Researcher: The binder covers a surface of helices, loops and a little strand, rich in arginine and lysine, on an archaeal DUF4443 domain-containing protein.

The target is: MNTESQTTDCLNTHLEPSYFCPFIGSMFQGPMGNLSIDVRRGMVRRFTDAHILYIMYLCSDGKVSRQALADITGIGEGAVRTILKYLRGMGFADAQKRGIYLTPKGKELVDGTGIEIPEEQPSGLLDCKAEFVLLAHGKGYLMDSDIKYRDGAIMMGASVCMPFRMDGGKVTVPYYDAVQLEYPDLSELAERIGMKDGDAGMLCGAASIQVASSAAFGGMLKLLG

The starting 88-residue minibinder is: MKLYLSGTKFFDEESGEPRHDFKVVDGDGNTLSDEKILDLLEEMGLSEEEAEKASDNFFDELDEIAQEIDEKYPEEDFVQVPVTLKPN

Folding the sequences together gives this model.
Amino acid sequence: MNTESQTTDCLNTHLEPSYFCPFIGSMFQGPMGNLSIDVRRGMVRRFTDAHILYIMYLCSDGKVSRQALADITGIGEGAVRTILKYLRGMGFADAQKRGIYLTPKGKELVDGTGIEIPEEQPSGLLDCKAEFVLLAHGKGYLMDSDIKYRDGAIMMGASVCMPFRMDGGKVTVPYYDAVQLEYPDLSELAERIGMKDGDAGMLCGAASIQVASSAAFGGMLKLLG
Amino acid sequence: MKLYLSGTKFFDEESGEPRHDFKVVDGDGNTLSDEKILDLLEEMGLSEEEAEKASDNFFDELDEIAQEIDEKYPEEDFVQVPVTLKPN
């Protein structure tokens, strides 16, 4: 296949307004629709918009190798290559000395999500082989009692997803009937990871850390997008 | 150096169809990483930017060949075709 059309297409589509790839580019509150990309092409394993966000985050603070991105996310080199091709084509990422990094445009997008992977991660909190917690600073106001956050994480392979937010020094979980119920184990986690009033959190459990972390991004994408 | 697109049949549960899991291998059967492909392109004299573009073109061509193999030879357990790494 000739590559001449690649410079004018996002995700190998024609230049049609309805095929723009506006994932998280609206800085967490834009008119961004969910990006559903058919990524099973030839050699490429399946990946989702959550993996795209995860990779952007991983590249947002310095240069990261392709191998590290594949190892951390678990989606394979082919999927990483495809994602990086899209990110470079959209002007969000670039490479130097084989290190992948975000352009100022891409970094502004990620910074606008408020996402942070806390240095301290939970263990033994969920009855799962792997656990992962993700924060979105200042995004708690976006979290309602909808089950979509759990659906986003489960679609990525999570066994457990617990969305939570901090209001007035108290942690709440959207699914509980009494929203003012304090959840002691989550409160201890929130304090340890530095969660502040107005923050949102996504705690996921899965069979592996690659799945748990990707699922946390899947849940968070439902919040932000 | 001789390179091949090597495919081993598997059942893809999401599509409900048999497909091939493809890799790039050398003549000894060793799987080549994306970083190795870029190394080879730079050894041909390409700059870093040129190697990235040539690698993108290479994998775009392989993706087309892989799709063609899955469409035309879905019943083959193992498929291997020679491929050429070009500096453009």

Modeller: Every structure and binding outcome here is computed rather than measured. Each variant is compared with the baseline, the best design so far.

Researcher: In the binder, Val24 on strand 2 grazes target Met43, and Glu42 on helix 1 forms a salt bridge with target Arg98. What's the outcome of Val24 to Phe with Glu42 to Ala?

Modeller: A large predicted reduction in binding, with no reliable pose. Losing the bridge or crowding the strand could be responsible.

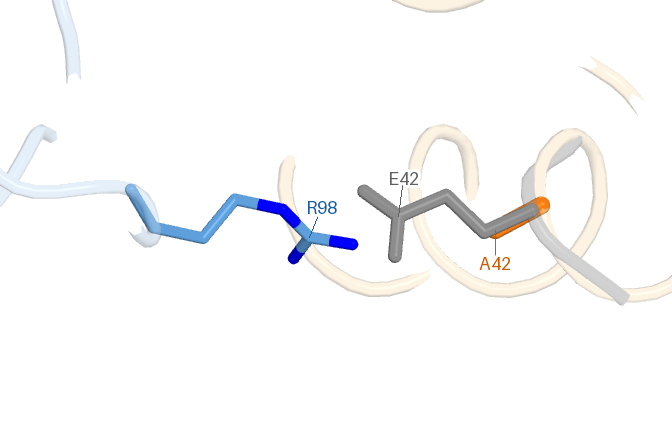
Glu42 to Ala near target Arg98, with the old side chain gray, the new one orange and the target blue. Only one of the repeated predictions is pictured each time, with dashes for its possible hydrogen bonds; the text goes by what most predictions agree on, which may be fewer bonds.

Researcher: Asp63 on helix 2 hydrogen-bonds to the backbone of target Met43. Does Asp63 to Lys make a better or worse binder?

Modeller: A far worse one, in prediction, with no dependable placement. Lysine cannot accept that hydrogen bond, and its charge probably suits this basic surface poorly.

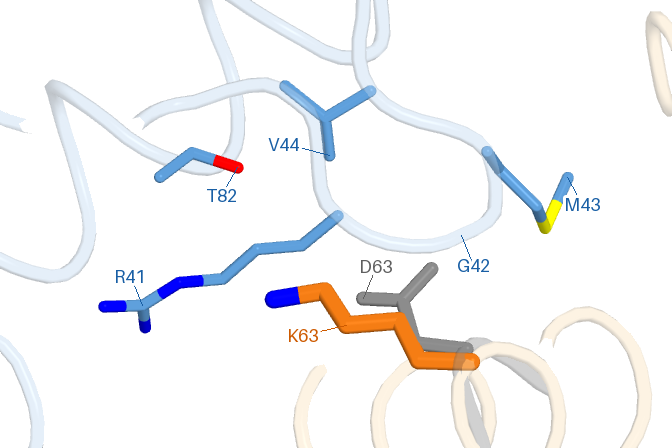
Asp63 to Lys near target Arg41, Gly42 and Met43.

Researcher: Leu5 on strand 1 rests on target Met43. Glu48 on helix 2 lies against target Gln96 and Lys97, bonding to the backbone of Lys97 and Arg98. Does Leu5 to His with Glu48 to Val improve binding?

Modeller: No, predicted binding is worse and the pose uncertain. Valine cannot make those side-chain bonds, and histidine may suit methionine less well.

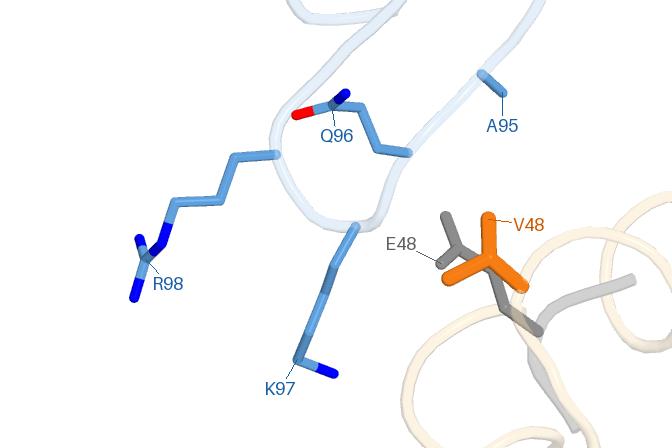
Glu48 to Val near target Gln96, Lys97 and Arg98.

Researcher: Arg19 on strand 2 brushes target Arg40, and Leu38 on helix 1 leans on target Arg98. Is Arg19 to Val with Leu38 to Phe harmful or helpful?

Modeller: Harmful, as modelled. Val19 has no lasting contact, and Phe38 meets target Lys97. Helix 1 loses contacts with target Glu77 and Arg98, perhaps displaced by the ring, despite a new bridge from Glu17 to target Arg41.

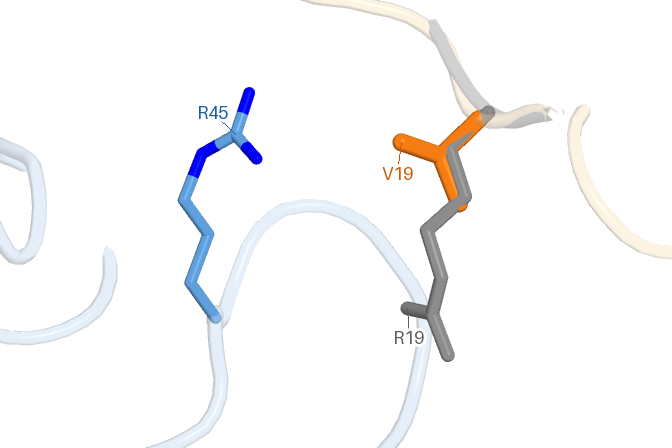
Arg19 to Val with target Arg45.

Researcher: Asp34 on helix 1 bridges to target Arg81, and its backbone bonds to target Glu77. Leu62 on helix 2 touches target Met43. How would you characterise Asp34 to Glu with Leu62 to Tyr?

Modeller: Severely impaired predicted binding, without a trustworthy pose. Either larger side chain may overfill its site.

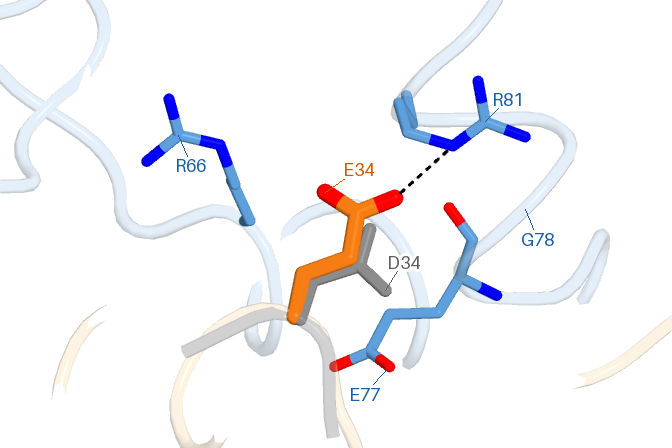
Asp34 to Glu near target Arg66, Glu77 and Arg81.

Researcher: Glu35 on helix 1 holds target Arg98 through a backbone hydrogen bond and a salt bridge. Phe78 on strand 3 has no regular target contact. Would Glu35 to Asp with Phe78 to Tyr be stronger or weaker?

Modeller: Stronger, the prediction suggests, so both enter the baseline. Asp35 keeps both interactions and Tyr78 gains none, leaving the improvement unexplained by contacts.

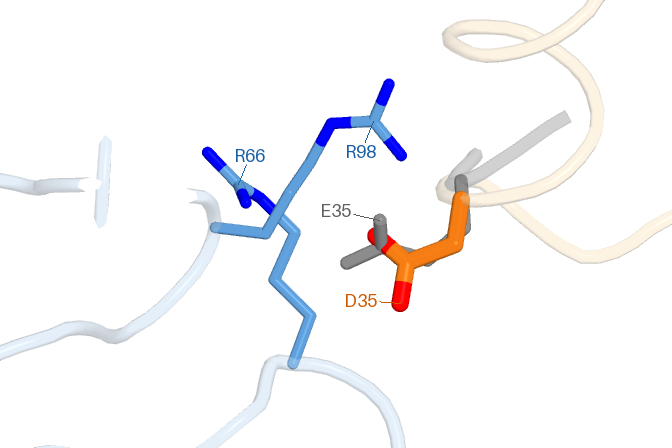
Glu35 to Asp near target Arg66 and Arg98.

Researcher: Neither Lys2, in a loop, nor Ser55, on helix 2, consistently touches the target. What comes of Lys2 to Ala with Ser55 to Phe?

Modeller: A predicted improvement, and both carry forward. Phe55 settles against target Arg81, Asp21 gains a bridge to target Arg45, and Ala2 stays uninvolved. An aromatic face plausibly suits arginine's flat end, though neither substitution is tested alone.

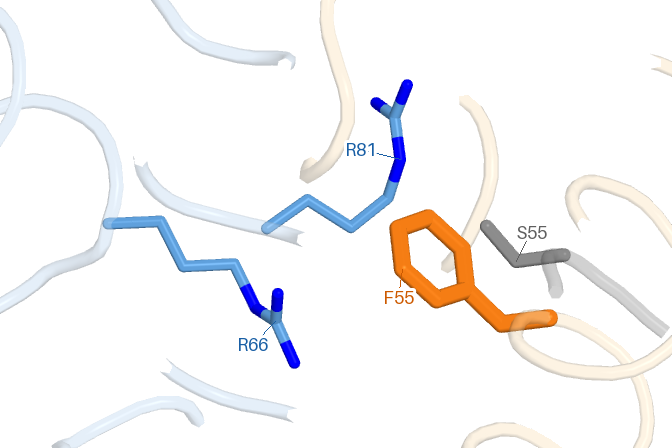
Ser55 to Phe near target Arg66 and Arg81.

Researcher: On strand 2, His20 has no stable target contact and Lys23 skims target Met43. Is the binder better or worse with His20 to Glu and Lys23 to Leu?

Modeller: Far worse, as computed. Glu20 reaches target Met43, but the binder shifts, separating Leu5 from that methionine and Glu14 from target Arg46. Those losses probably outweigh the gain.

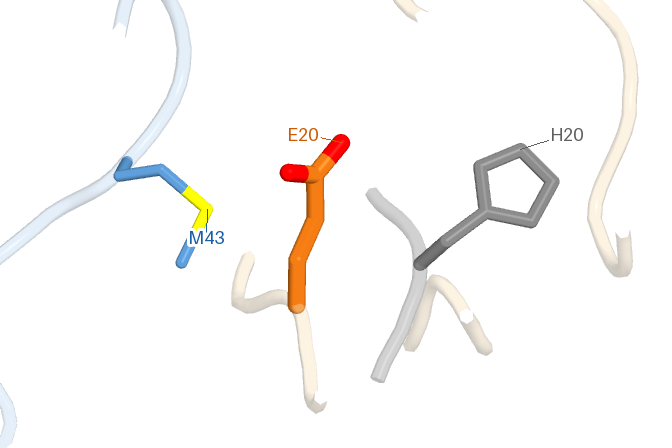
His20 to Glu near target Met43.

Researcher: Arg19 now touches target Val39 and the like-charged Arg40, while Glu52 on helix 2 bridges to target Arg66. Does Arg19 to Glu with Glu52 to Trp make it stick better?

Modeller: No, modelled binding worsens. Glu19 bridges to target Arg40, and Trp52 contacts target Arg66, Arg88, Ala95 and Ile100. That apparently fails to repay losing the Glu52 and Asp21 bridges and Asp34's hold on target Glu77.

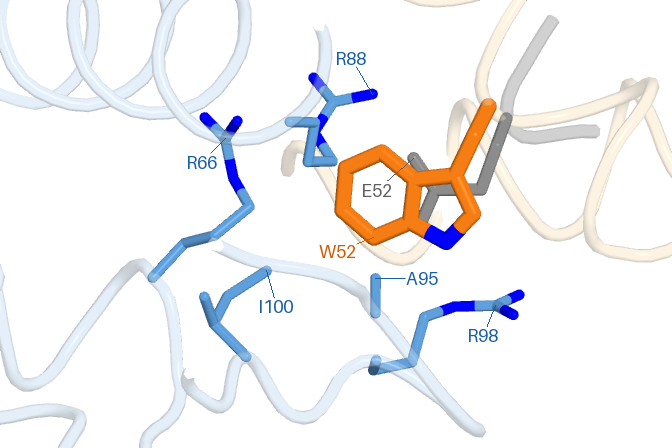
Glu52 to Trp near target Arg66, Arg88, Ala95 and Ile100.

Researcher: Asp35 bonds through its backbone to target Arg98. Does Asp35 to Trp help or harm?

Modeller: It greatly harms predicted binding, leaving no convincing pose. This position probably needs a small or acidic side chain.

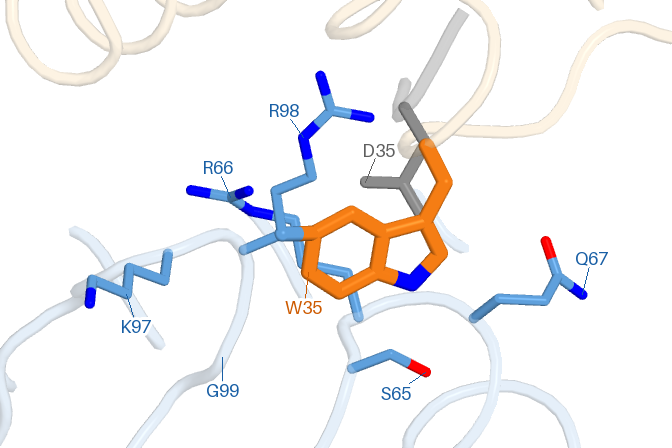
Asp35 to Trp near target Arg66, Gln67 and Arg98.

Researcher: On helix 2, Glu52 pairs with target Arg66, and Phe59 lies against target Met43 and Arg81. Characterise Glu52 to Gln with Phe59 to Leu.

Modeller: Binding is expected to be greatly impaired, and the placement is unresolved. Lost charge, lost aromatic surface or both could explain it.

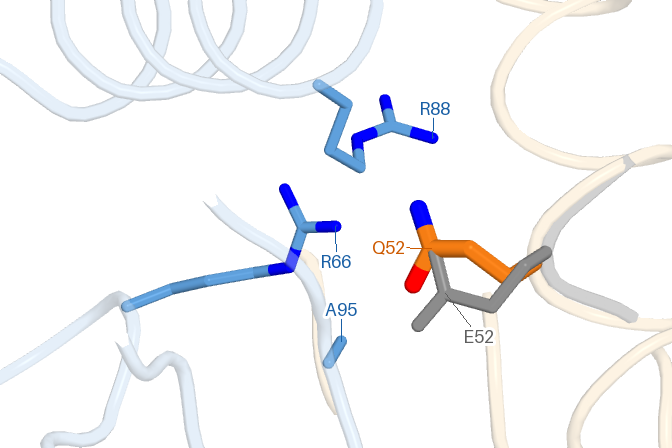
Glu52 to Gln near target Arg66, Arg88 and Ala95.

Researcher: Phe10 on strand 1 lacks a persistent target contact, and Leu62 touches target Met43. Is Phe10 to Asn with Leu62 to Met a stronger or weaker candidate?

Modeller: Neither; it is predicted to be about equivalent, so the baseline stays. Asn10 remains uninvolved, and Met62 keeps the contact, suggesting that a flexible hydrophobic chain can replace leucine.

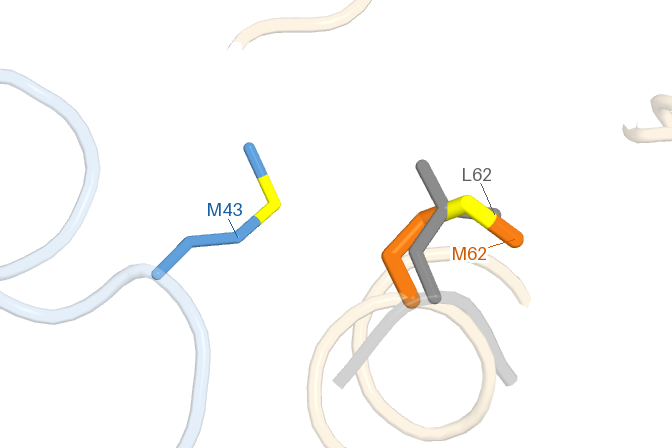
Leu62 to Met near target Met43.

Researcher: Glu14, in a loop, bridges to target Arg46, and Phe59 spans target Met43 and Arg81. What's the outcome of Glu14 to Tyr with Phe59 to Leu?

Modeller: A large computed reduction, with no reliable pose. Both variants containing Leu59 fare badly, hinting that the ring matters, but each also removes a salt bridge.

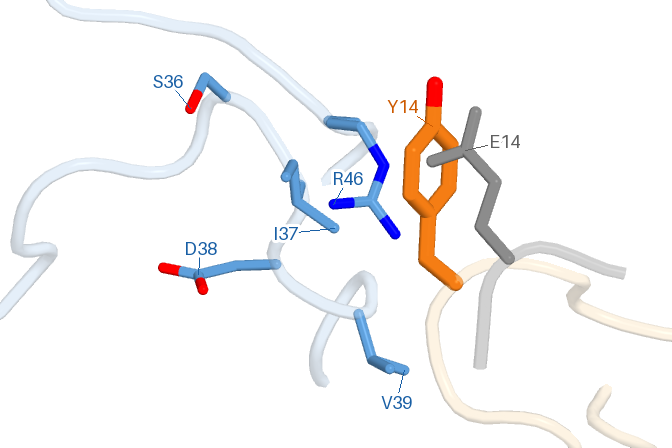
Glu14 to Tyr near target Asp38, Val39 and Arg46.

Researcher: Phe22 on strand 2 sits against target Met43. Does Phe22 to Ile make a better or worse binder?

Modeller: A worse one, by prediction. Ile22 loses the contact, the binder shifts, and Leu5 and Phe59 also leave that methionine. The ring probably supports the whole hydrophobic cluster.

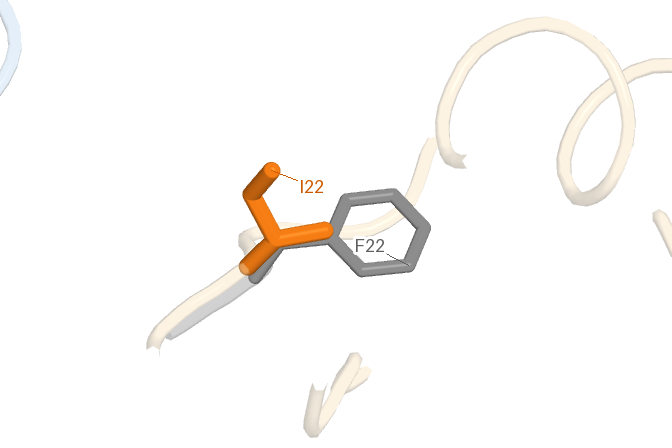
Phe22 to Ile, with the old binder laid onto the new pose.

Researcher: Lys23 grazes target Met43, whose backbone bonds to Asp63. Does Lys23 to Arg with Asp63 to Asn improve binding?

Modeller: No, predicted binding is far worse. Arg23 still only grazes, Asn63 loses the hydrogen bond, and helix 1 loses bonds to target Glu77 and Arg98. Similar shape without the charge may be insufficient at position 63.

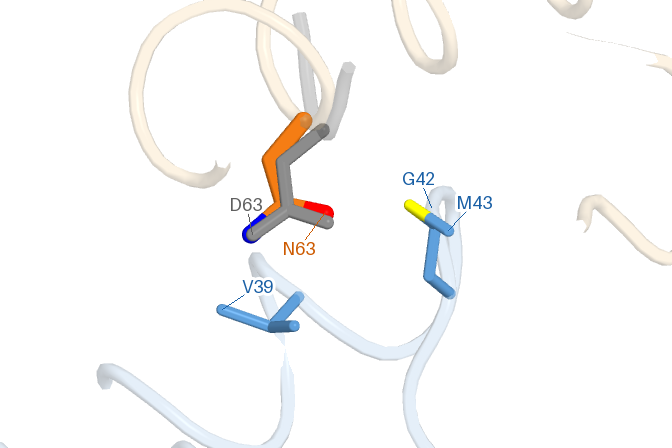
Asp63 to Asn near target Val39, Gly42 and Met43.

Researcher: Asp34 holds target Glu77 and Arg81, and Asp63 the backbone of target Met43. Is Asp34 to Tyr with Asp63 to Ile helpful or harmful?

Modeller: Very harmful, as modelled, and no clear pose emerges. Removing both acids plausibly loosens both helices from the target.

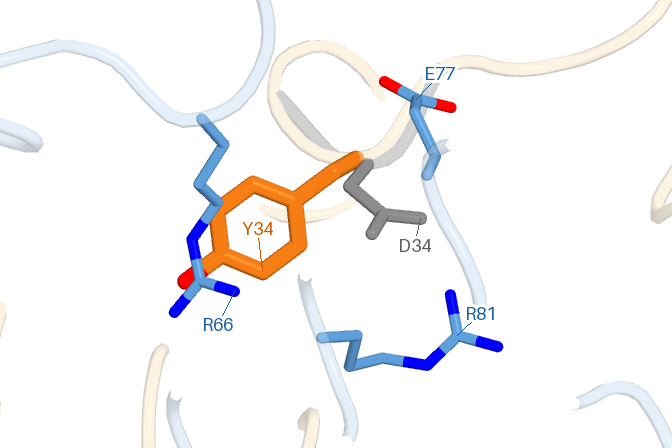
Asp34 to Tyr near target Arg66, Glu77 and Arg81.

Researcher: Glu48 lies along target Gln96 and Lys97, bonding to the backbone of Lys97 and Arg98. How would you characterise Glu48 to Asp?

Modeller: Improved predicted binding, and it joins the baseline. Asp48 keeps only the bond to target Lys97. Phe10 and Arg19 now meet target Val44, and Asp63 meets target Gly42, although Leu5 and Asp21 lose contacts. The shorter acid may let the binder settle better overall.

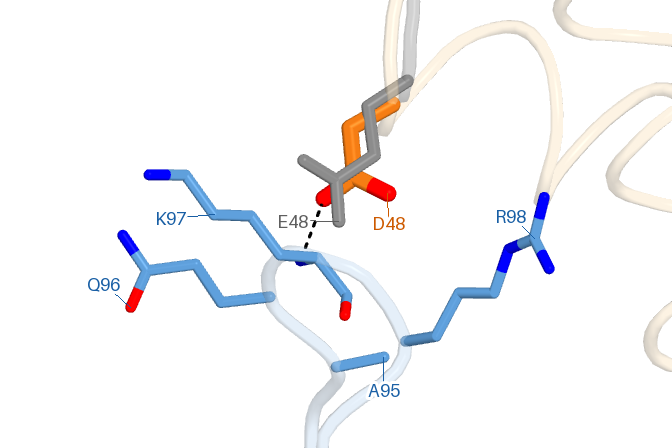
Glu48 to Asp near target Gln96, Lys97 and Arg98.

Researcher: Asp63 now touches target Gly42, bonds to Met43's backbone and bridges to Arg45. Leu38 leans on target Arg98. Would Leu38 to Met with Asp63 to Ser be stronger or weaker?

Modeller: Much weaker, the prediction suggests. Met38 merely brushes target Arg66, Ser63 merely brushes target Met43, and packing against target Val44 disappears. Serine probably lacks the necessary reach and charge, though Met38 may share responsibility.

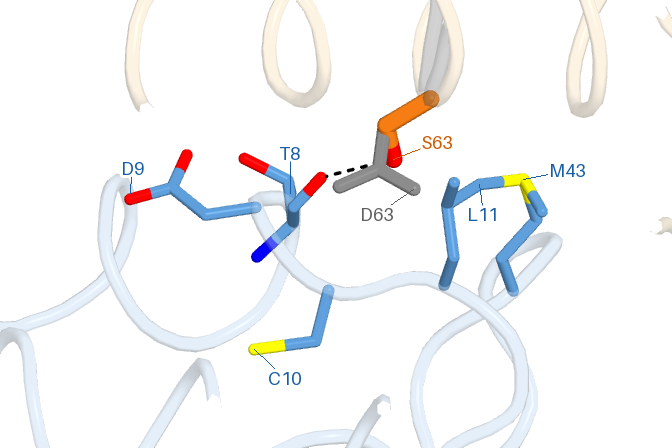
Asp63 to Ser with target Cys10, Leu11 and Met43.

Researcher: Which design is best overall?

Modeller: The one combining Lys2 to Ala, Glu35 to Asp, Glu48 to Asp, Ser55 to Phe and Phe78 to Tyr. It has a confidently modelled interface and is predicted to bind far better than the start.

Its sequence is: MALYLSGTKFFDEESGEPRHDFKVVDGDGNTLSDDKILDLLEEMGLSDEEAEKAFDNFFDELDEIAQEIDEKYPEEDYVQVPVTLKPN

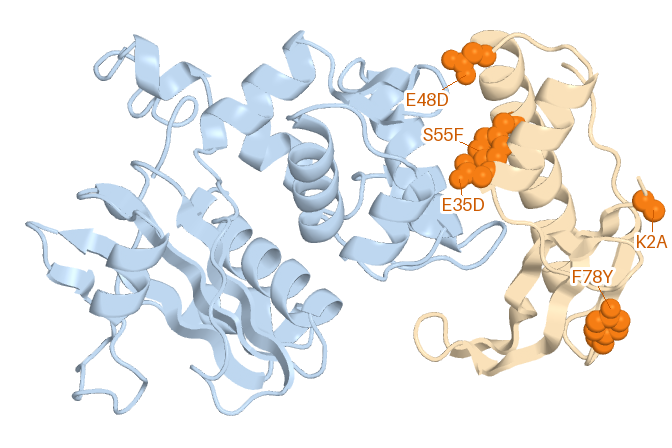
The final complex, with the target pale blue, the binder pale orange and substituted side chains as orange spheres.

Researcher: What does this target want from a binder?

Modeller: The predictions favor a hydrophobic cluster surrounded by well-placed acids. Binder Phe22, Phe59, Leu62 and Ala66 gather around target Met43, while Phe55 and Phe59 cover target Arg81. Methionine appears tolerable at binder position 62.

Binder Asp63 anchors the target's Met43 loop, and every variant replacing it fares far worse. Short acids suit positions 35 and 48, beside target Lys97 and Arg98. Further salt bridges link Glu14 to target Arg46, Asp34 to target Arg81, Asp39 and Glu42 to target Arg98, and Glu52, Asp56 and Asp60 to target Arg66, Arg88 and Lys85 respectively.

The predictions argue against reversing the charge at 63, placing a bulky ring at 35 or removing the ring at 22. Less certainly, because those substitutions come in pairs, they also discourage neutralising interface acids or shrinking Phe59.